Questions and answers on a nanobody for a bacterial PriB/PriC domain protein

The target is the primosomal replication protein PriB/PriC domain protein from Gammaproteobacteria, possibly a single domain of it: MSNATEMLAFYLDAEKKILLGQSVRFGERQLTRADLVEVRAGRREWEAKVNAEVTVARGGNAGYSVANFSGCD

The binder is a nanobody, numbered sequentially along the chain shown: EVQLQESGGGLVQAGGSLRLSCAASGRTFSIFAVGWFRQAPGKEREFVAEIRWSTGVTYYADSVKGRFTISRDNAKNTVYLQMNSLKPEDTAVYYCAAPLNPLSPYAYWGQGTQVTVSS

Modelled complex:
């Protein structure tokens, strides 16, 4: 599991708790509904990073196997 | 990248007041919050106060509530810590620090400014 996947999970959990009317603690920092815009921005950033990782992994694996099939025997 | 510079420290008598400033420069639009911490000799660094950069929401350590006020002037990219009713126990090096994201540690730190409260 990548660091980006772990960070996305943290942001999704924080956003959910805030939407339910709860606060979220991170060290000395308390996150509340007042912080929702910036929590959502962080979730979107990490979501984009996860999506980019998935795209690279699928493109790199599938294309090379198919391209080499016809030349071997 | 964000740079932070504290100013306003000095020597003050117990019961007196002092205002610290934290000037931010660089990619200041990236700042989520600015916090003040302090460290006395032989002690661990302790949280003092934090203000959210965009919203102005504030948080205080119990030991300073009612005596210290954190505020911001976003046009000047500066955060202030107004310290009233100062006690000798408030003597420390005061640091400002910033996290860039809601779920990240304080990554950007100033150089520190000495506050000394005499009895």
């Amino acid at each position: 599991m990548s660091n980006a996947t772990e960070m996305l999970a943290f942001y999704l959990d924080a956003e959910k708790k805030i939407l339910l009317g709860q606060s979220v603690r991170f060290g000395e920092r308390q996150l509340t509904r007042a912080d929702l815009v910036e929590v959502r921005a962080g979730r979107r950033e990490w979501e984009a990073k996860v999506n980019a990782e998935v795209t690279v992994a699928r493109g790199g694996n599938a294309g090379y196997s198919v391209a080499n099939f016809s030349g071997c025997d | 990248e964000v740079q932070l510079q504290e100013s306003g420290g000095g020597l003050v008598q117990a019961g007196g007041s002092l205002r610290l400033s934290c000037a931010a420069s660089g990619r200041t639009f990236s700042i989520f919050a600015v916090g003040w911490f302090r460290q006395a000799p032989g002690k661990e660094r302790e949280f003092v106060a934090e203000i959210r950069w965009s919203t102005g929401v504030t948080y205080y350590a119990d030991s300073v509530k009612g005596r210290f006020t954190i505020s911001r002037d976003n046009a000047k990219n500066t955060v202030y810590l107004q310290m009233n009713s100062l006690k000798p126990e408030d003597t420390a090096v005061y640091y400002c620090a910033a996290p860039l994201n809601p779920l990240s540690p304080y990554a950007y730190w100033g150089q520190g400014t000495q506050v000394t409260v005499s009895s």

Structures and outcomes here are all computed, not measured, so experiments might show something different.

Q: The first candidate carries two substitutions, E50Y + P102V. Position 50 is in CDR2 and position 102 in CDR3, two of the nanobody's variable loops. Does the pair help?

A: It is a far poorer predicted binder. A candidate replaces the working design only if it is predicted to be better, so the starting nanobody stays. There, Glu50 only grazes the target's Arg29, while Pro102 rests against Tyr11, Leu31, Glu38 and Val39 and its backbone hydrogen-bonds to Arg29. With both changes, the model no longer places the binder reliably. Valine is nonpolar too, so losing polarity match at 102 is an unlikely cause, and the pair cannot be split.

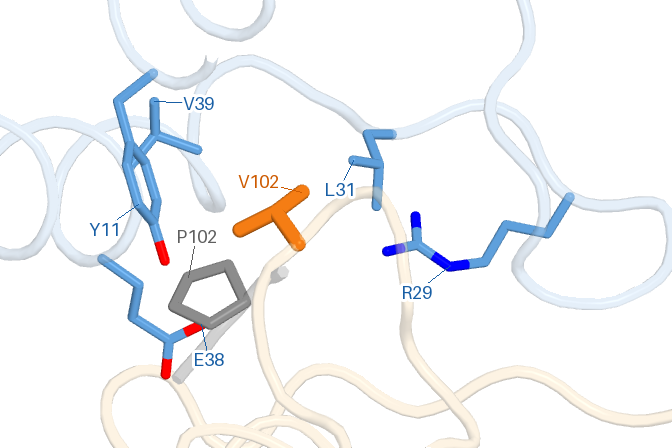
Close-up of P102V, with the old side chain gray, the new one orange, and target residues Tyr11, Arg29, Leu31, Glu38 and Val39 blue. Only one of the repeated predictions is pictured each time, with dashes for its possible hydrogen bonds; the description keeps to bonds found in a majority of the models.

Q: Next comes one substitution in CDR2, T55P. What does proline do there?

A: The candidate is predicted to weaken binding greatly. Thr55 has only marginal contact with the target's Ala34, and with Pro55 the predicted placement becomes unreliable. So slight a contact does not explain so large a drop.

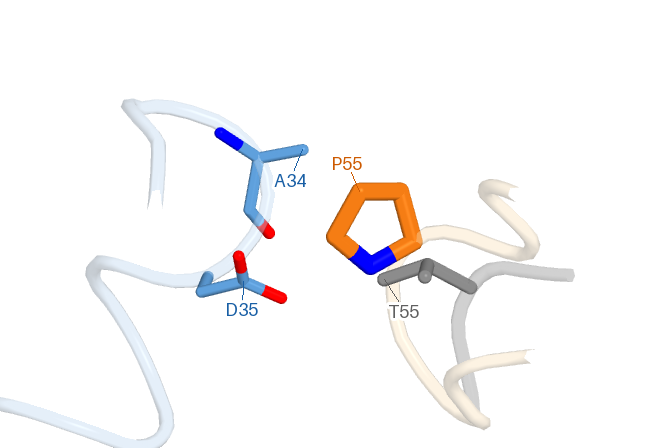
T55P laid onto the earlier design's pose, with target residues Ala34 and Asp35.

Q: Two CDR3 positions change together in P102R + S104D. Do two charged side chains suit this spot?

A: Binding is predicted to be much weaker. In the working design, the backbones of Pro102 and Ser104 both hydrogen-bond to the target's Arg29, and Pro102 also lies against Tyr11, Leu31, Glu38 and Val39. None of this can be relied on in the candidate's model. A large charged arginine may fit poorly beside the nonpolar members of that patch, though either substitution could be responsible.

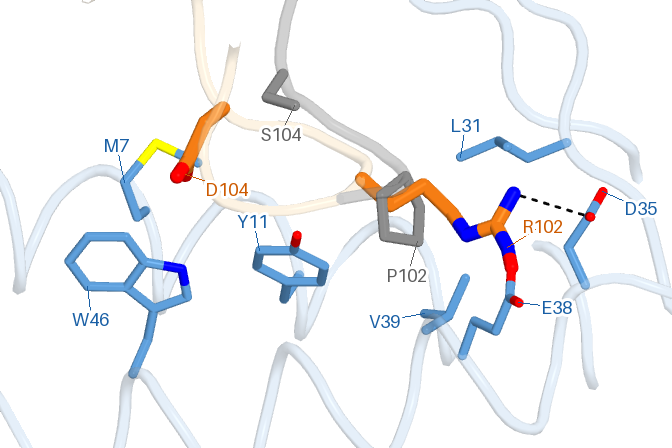
Close-up of P102R + S104D, with target residues Met7, Tyr11, Leu31, Asp35, Glu38, Val39 and Trp46.

Q: Back in CDR2, S54R swaps a small polar side chain for a long, positively charged one. Better or poorer?

A: This is a better predicted binder, and S54R joins the working design. Ser54 had a hydrogen bond to the target's Glu38. Arg54 instead forms a salt bridge with Glu38, rests against it and Val37, and hydrogen-bonds to the backbone of Ala34. The likely reason is charge: a positive side chain now faces a negative one.

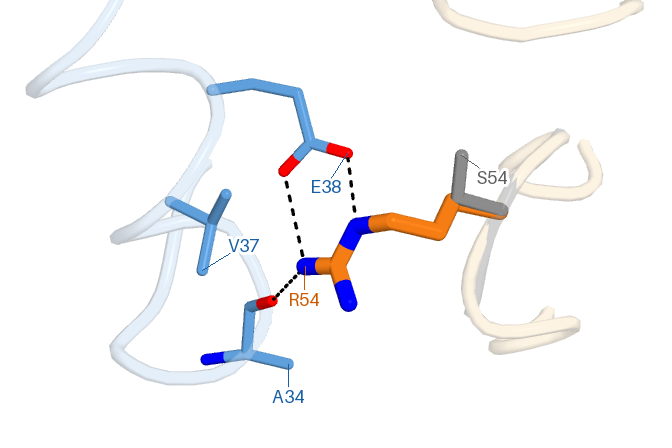
Close-up of S54R, with target residues Ala34, Val37 and Glu38.

Q: V57I + P105D pairs a slightly larger CDR2 side chain with a new negative charge in CDR3. What follows?

A: The candidate is a poorer predicted binder. Ile57 still only grazes Ala34, as Val57 did, while Asp105 settles against Phe26, where Pro105 made marginal contact with Phe26 and Arg29. The whole pose shifts. Phe29 gains packing on Trp46 and Lys49, and Ser30 on Trp46, but Arg54 loses Val37 and Pro102 loses Leu31 and Glu38. Those losses may outweigh the gains.

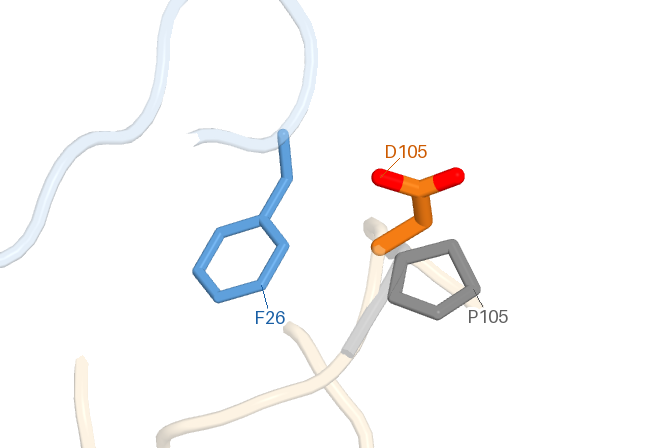
P105D, with the old binder laid onto the new pose, and target residue Phe26.

Q: Position 55 returns with a gentler substitution, T55S. Does keeping the hydroxyl group keep the binding?

A: No; it is predicted to weaken binding by a large margin. Thr55's light contact with Ala34 gives way to an uncertain placement. Serine is threonine without a methyl group, so even this small loss appears costly, but the contacts do not show why.

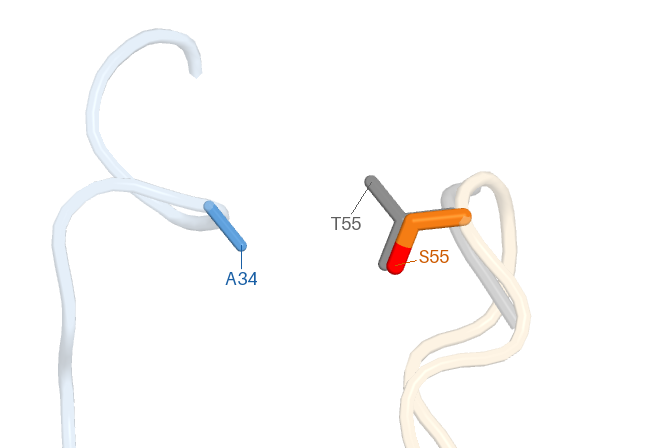
T55S laid onto the earlier design's pose, with target residue Ala34.

Q: What if P105D is made alone?

A: By itself it is still a poorer predicted binder. Asp105 does gain contacts, packing on Phe26 and Gly27 and hydrogen-bonding to the backbone of Glu28. The pose moves again, however: Phe29 reaches Trp46 and Lys49 and Phe32 reaches Tyr11, while Arg54 leaves Val37 and Pro102 leaves Leu31 and Glu38. A good local contact may not repay what is lost elsewhere.

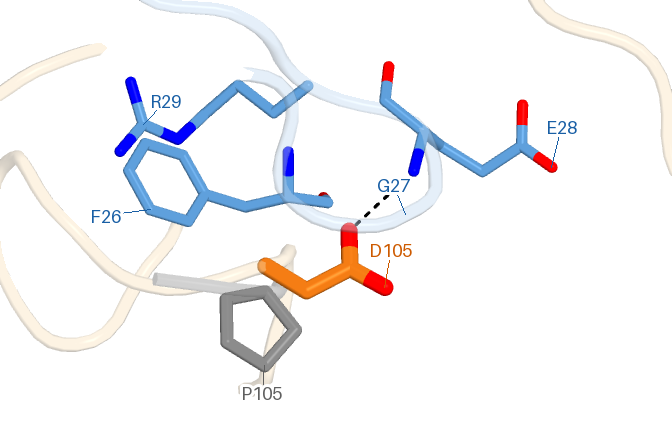
P105D, with the old binder laid onto the new pose, and target residues Phe26, Gly27, Glu28 and Arg29.

Q: S104F puts a large aromatic ring in CDR3 where a small serine was. Is there a use for it?

A: Apparently not, as binding is predicted to be far weaker. Ser104 contributes a hydrogen bond from its backbone to Arg29, and the model cannot settle on a placement with Phe104. The ring may simply be too bulky here.

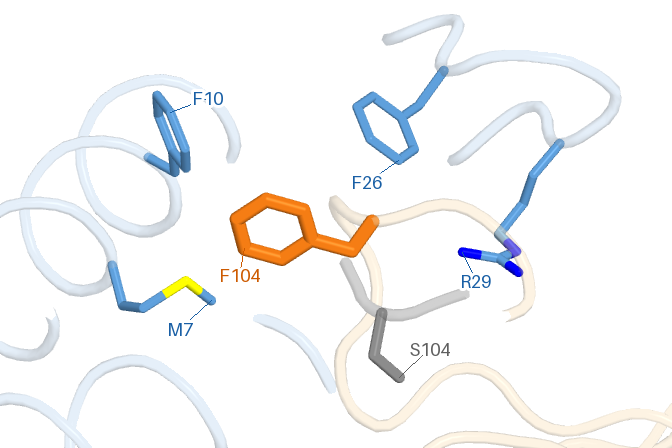
Close-up of S104F, with target residues Met7, Phe10, Phe26 and Arg29.

Q: Three substitutions arrive together in F32K + R52A + P105E, in CDR1, CDR2 and CDR3. How does the candidate fare?

A: It is a far poorer predicted binder. Phe32 had packed on Arg29, Leu31, Asp35 and Glu38; Arg52 had a salt bridge with Asp35, packed on it, and hydrogen-bonded to the backbone of Gln30; Pro105 only grazed Phe26 and Arg29. No trustworthy placement remains. Removing the positive charge opposite Asp35 is one plausible cause among three changes.

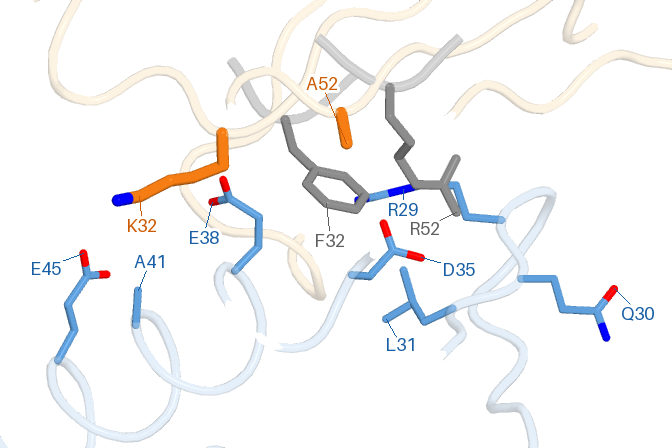
Close-up of F32K + R52A, with target residues Arg29, Gln30, Leu31, Asp35, Glu38, Ala41 and Glu45.

Q: R52E + S104D reverses the charge at 52 and adds another negative charge at 104. What is the effect?

A: Predicted binding drops sharply. Arg52's salt bridge with Asp35 and Ser104's backbone hydrogen bond to Arg29 both give way to an unreliable model. Glu52 would set negative against negative at Asp35, a likely problem, but S104D may contribute.

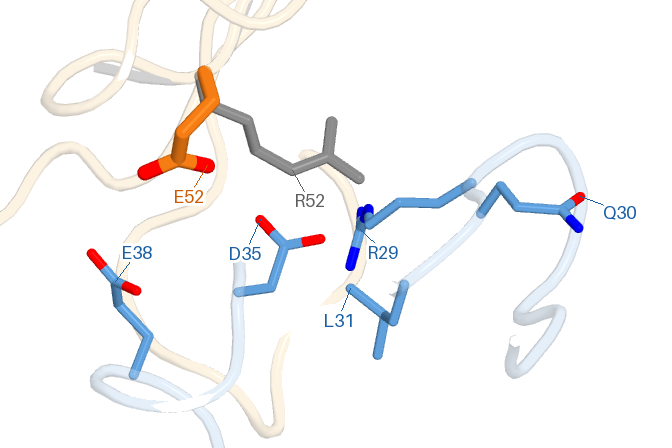
R52E laid onto the earlier design's pose, with target residues Arg29, Gln30, Leu31, Asp35 and Glu38.

Q: In Y59F + P105R, a CDR2 tyrosine loses its hydroxyl group and CDR3 gains a positive charge. Does this work?

A: The candidate is predicted to bind far more weakly. Tyr59 had only slight contact with Gln30, Thr32 and Asp35, and Pro105 with Phe26 and Arg29; neither new side chain is placed with confidence. A positive Arg105 near the target's Arg29 may be repelled, though the pair leaves this untested.

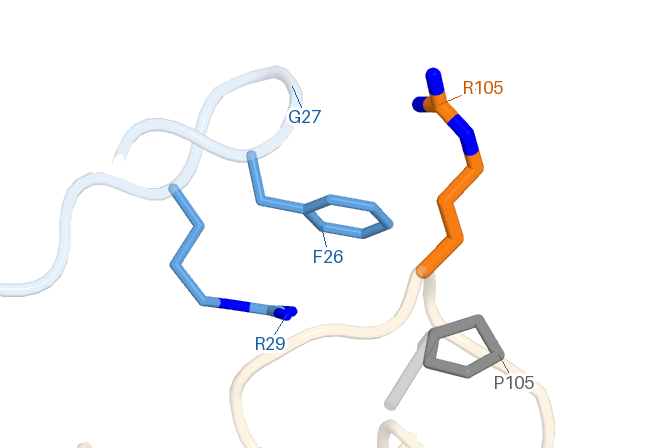
Close-up of P105R, with target residues Phe26, Gly27 and Arg29.

Q: R52K + V57I + P105D repeats an earlier pair and adds a swap of one positive side chain for another. Does the addition matter?

A: It seems to: this is a better predicted binder, and all three substitutions enter the working design beside S54R. Lys52 keeps the salt bridge with Asp35 and packs on Glu38, though it loses Arg52's hydrogen bond to Gln30 and sits near the like charge of Arg29. Ile57 now packs on Val37, and Asp105 on Phe26, Gly27 and Glu28, with a hydrogen bond to Glu28's backbone. As the pose shifts, Phe29 reaches Asn3 and Trp46 and Ser30 reaches Met7, while Phe32 loses Leu31 and Arg54 loses Val37 and its salt bridge with Glu38. Since V57I + P105D was poorer without R52K, lysine makes the difference in this setting.

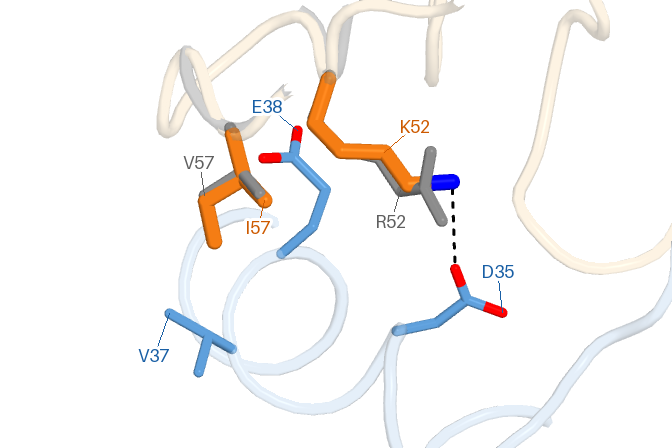
R52K + V57I, with the old binder laid onto the new pose, and target residues Asp35, Val37 and Glu38.

Q: F29S + L100G + P102I trims a CDR1 aromatic and a CDR3 leucine and replaces the CDR3 proline. Can the interface absorb this?

A: It is a far poorer predicted binder. Phe29 had packed on Asn3 and Trp46, Leu100 had grazed Met7, and Pro102 had lain against Phe10, Tyr11 and Ala14 with its backbone bonded to Arg29. The new placement is not dependable. Isoleucine, like valine before it, is nonpolar, so a greasy side chain may not be enough to replace Pro102, but three changes blur the cause.

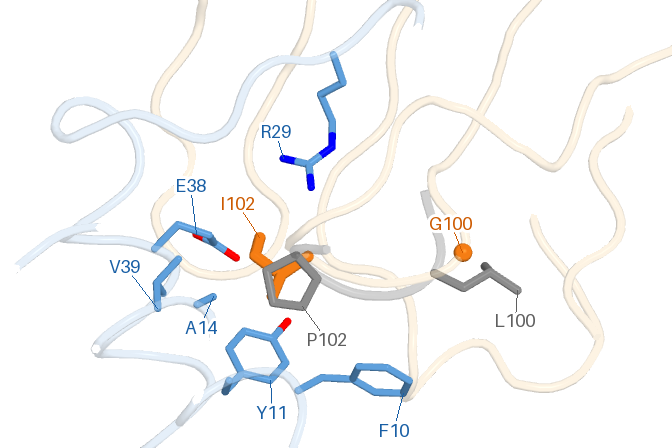
P102I + L100G laid onto the earlier design's pose, with target residues Phe10, Tyr11, Ala14, Arg29, Glu38 and Val39.

Q: F29W + F32L + D105G enlarges one CDR1 aromatic, replaces another, and removes the CDR3 charge. What happens?

A: Binding is predicted to weaken greatly. Trp29 keeps Trp46 but loses Asn3. Phe32 had packed on Tyr11, Arg29, Asp35, Glu38 and Val39, whereas Leu32 only skims three of them. Gly105 has no side chain to keep Asp105's hydrogen bond to Glu28's backbone. Arg54 regains its salt bridge with Glu38, and Lys52 is no longer close to Arg29, but Trp53's backbone loses its hydrogen bond to Glu38. The lost contacts at 32 and 105 probably matter, in unknown shares.

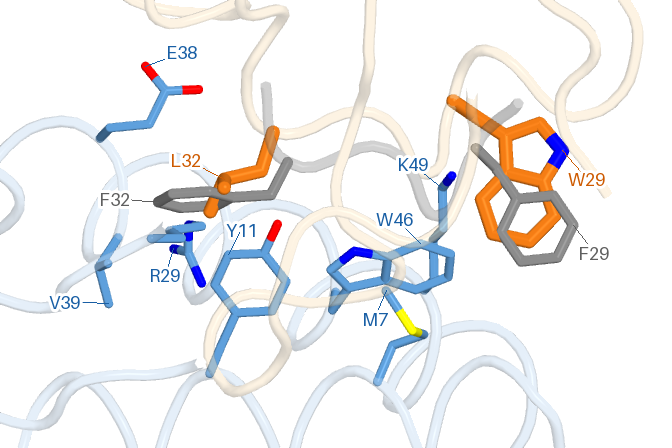
Close-up of F32L + F29W, with target residues Met7, Tyr11, Arg29, Glu38, Val39, Trp46 and Lys49.

Q: F29G + Y59A cuts two aromatic side chains down to almost nothing. Is that too much?

A: It is a better predicted binder, and both substitutions are kept. Gly29 merely grazes Glu45 and Trp46 where Phe29 packed on Asn3 and Trp46, and Ala59 drops Tyr59's hydrogen bond to Ala34's backbone. Trp53's backbone bond to Glu38 goes too. In return, Lys52 packs on Asp35 and moves away from Arg29, and Arg54 regains its salt bridge with Glu38. Better-paired charges may explain the gain, but the two substitutions were not separated.

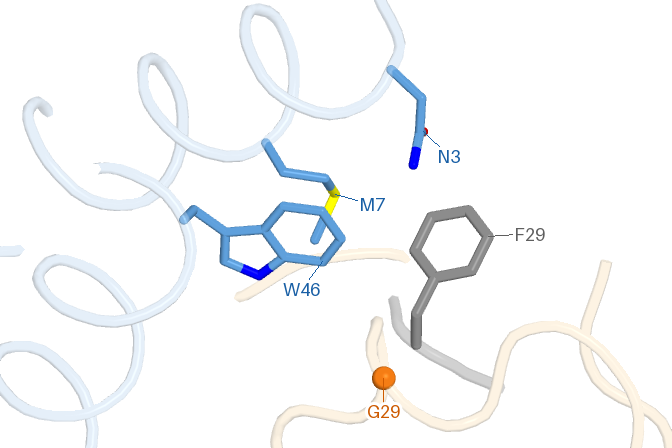
Close-up of F29G, with target residues Asn3, Met7 and Trp46.

Q: S30N + P99A lengthens a polar CDR1 side chain and shrinks a CDR3 proline. Which way does it go?

A: The pair is predicted to strengthen binding and joins the working design. Ser30 had only grazed Met7 and Trp46; Asn30 packs on both and hydrogen-bonds to Asn3. Ala99 just touches Arg29, where Pro99 had packed. The longer polar side chain at 30 is the likelier source of the gain, though P99A was not tested alone.

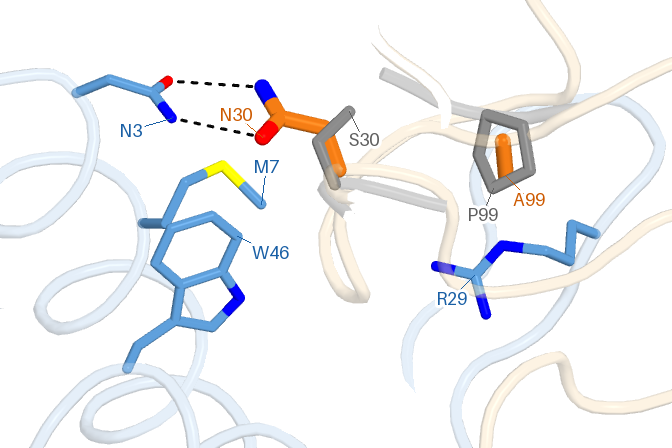
Close-up of S30N + P99A, with target residues Asn3, Met7, Arg29 and Trp46.

Q: R54K + L100V keeps the positive charge at 54 and trims a CDR3 side chain. Is charge alone enough?

A: This candidate is a far poorer predicted binder. Arg54 had salt bridges with Glu38 and Glu45, a hydrogen bond to Tyr11, a backbone bond to Glu38, and packing on Glu38, Ala41, Gly42 and Glu45. Lys54 keeps only the Glu38 salt bridge. Val100 loses Leu100's faint touch on Met7. The pose shifts, and Asn30 loses Asn3, Met7 and Trp46, while Phe32 gains Leu31, Phe47 gains Glu28 and Glu50 gains a salt bridge with Arg29. Lysine probably cannot match arginine's many contacts, although L100V came with it.

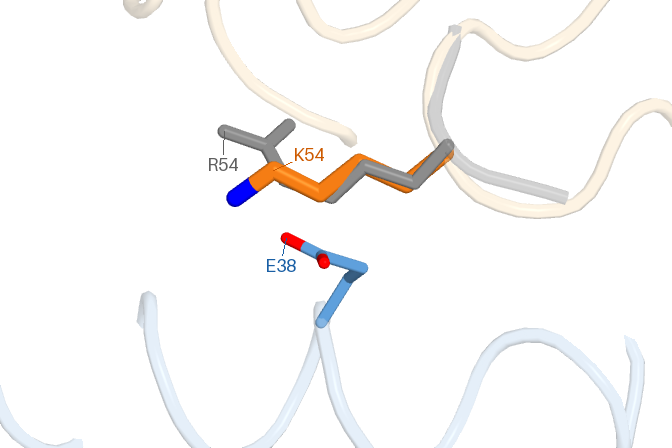
R54K, with the old binder laid onto the new pose, and target residue Glu38.

Q: R27W + W53M + P102R changes all three variable loops. What does the model make of it?

A: It predicts far weaker binding. Arg27 had packed on Asn3, Trp53 had barely met Glu38, and Pro102 had held Phe10, Tyr11 and Ala14, with its backbone bonded to Arg29. No placement can be trusted now. Arginine's charge may again suit the nonpolar neighbours of 102 badly, but the other two changes could share the blame.

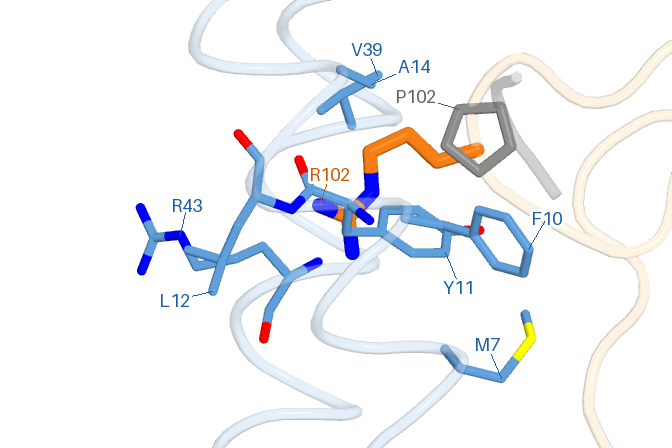
P102R laid onto the earlier design's pose, with target residues Met7, Phe10, Tyr11, Leu12, Ala14, Val39 and Arg43.

The best design overall is therefore the one completed by S30N + P99A. It also carries S54R, R52K, V57I, P105D, F29G and Y59A, and is a far better predicted binder than the starting nanobody: EVQLQESGGGLVQAGGSLRLSCAASGRTGNIFAVGWFRQAPGKEREFVAEIKWRTGITAYADSVKGRFTISRDNAKNTVYLQMNSLKPEDTAVYYCAAALNPLSDYAYWGQGTQVTVSS

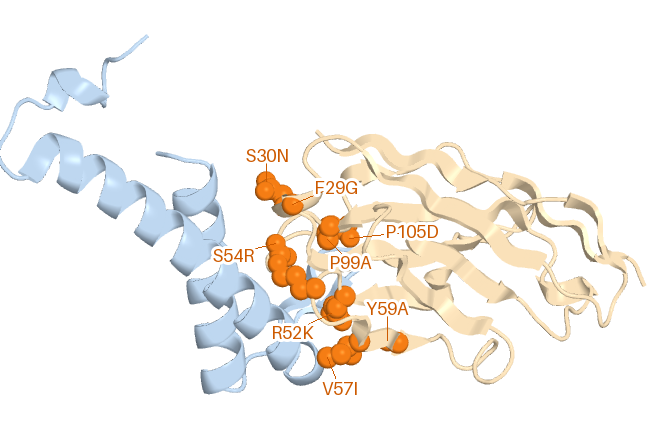
The whole final complex, with the target pale blue, the binder pale orange, and the side chains that differ from the start as orange spheres.

What does this target want from a binder? The predictions favor positive side chains in CDR2 facing its acidic helix residues. Arginine at 54 serves Glu38 and Glu45, with S54R helping on its own; lysine at 52 pairs with Asp35, and the candidates with alanine or glutamate there did far worse, though always with other changes. Threonine is favored at 55, since both single replacements failed badly, and isoleucine at 57 packs on Val37, though its own share is unknown.

In CDR1, the predictions favor phenylalanine at 32, against Tyr11 and Val39, and asparagine at 30, near Asn3, Met7 and Trp46. Glycine at 29 is acceptable in the final setting. In CDR3, they favor proline at 102, beside Phe10, Tyr11 and Ala14, and a small serine at 104. Leu103, never varied, packs on Phe10, Asp13, Ala14 and Phe26. Aspartate at 105 suits Phe26 and Glu28's backbone, but it was harmful alone and paid off only in company with R52K and V57I.

The changes to avoid, as predicted, are a negative charge at 52, bulk at 104, any replacement tried at 55, and, less certainly because other edits always came along, replacing Pro102 or swapping Arg54 for lysine.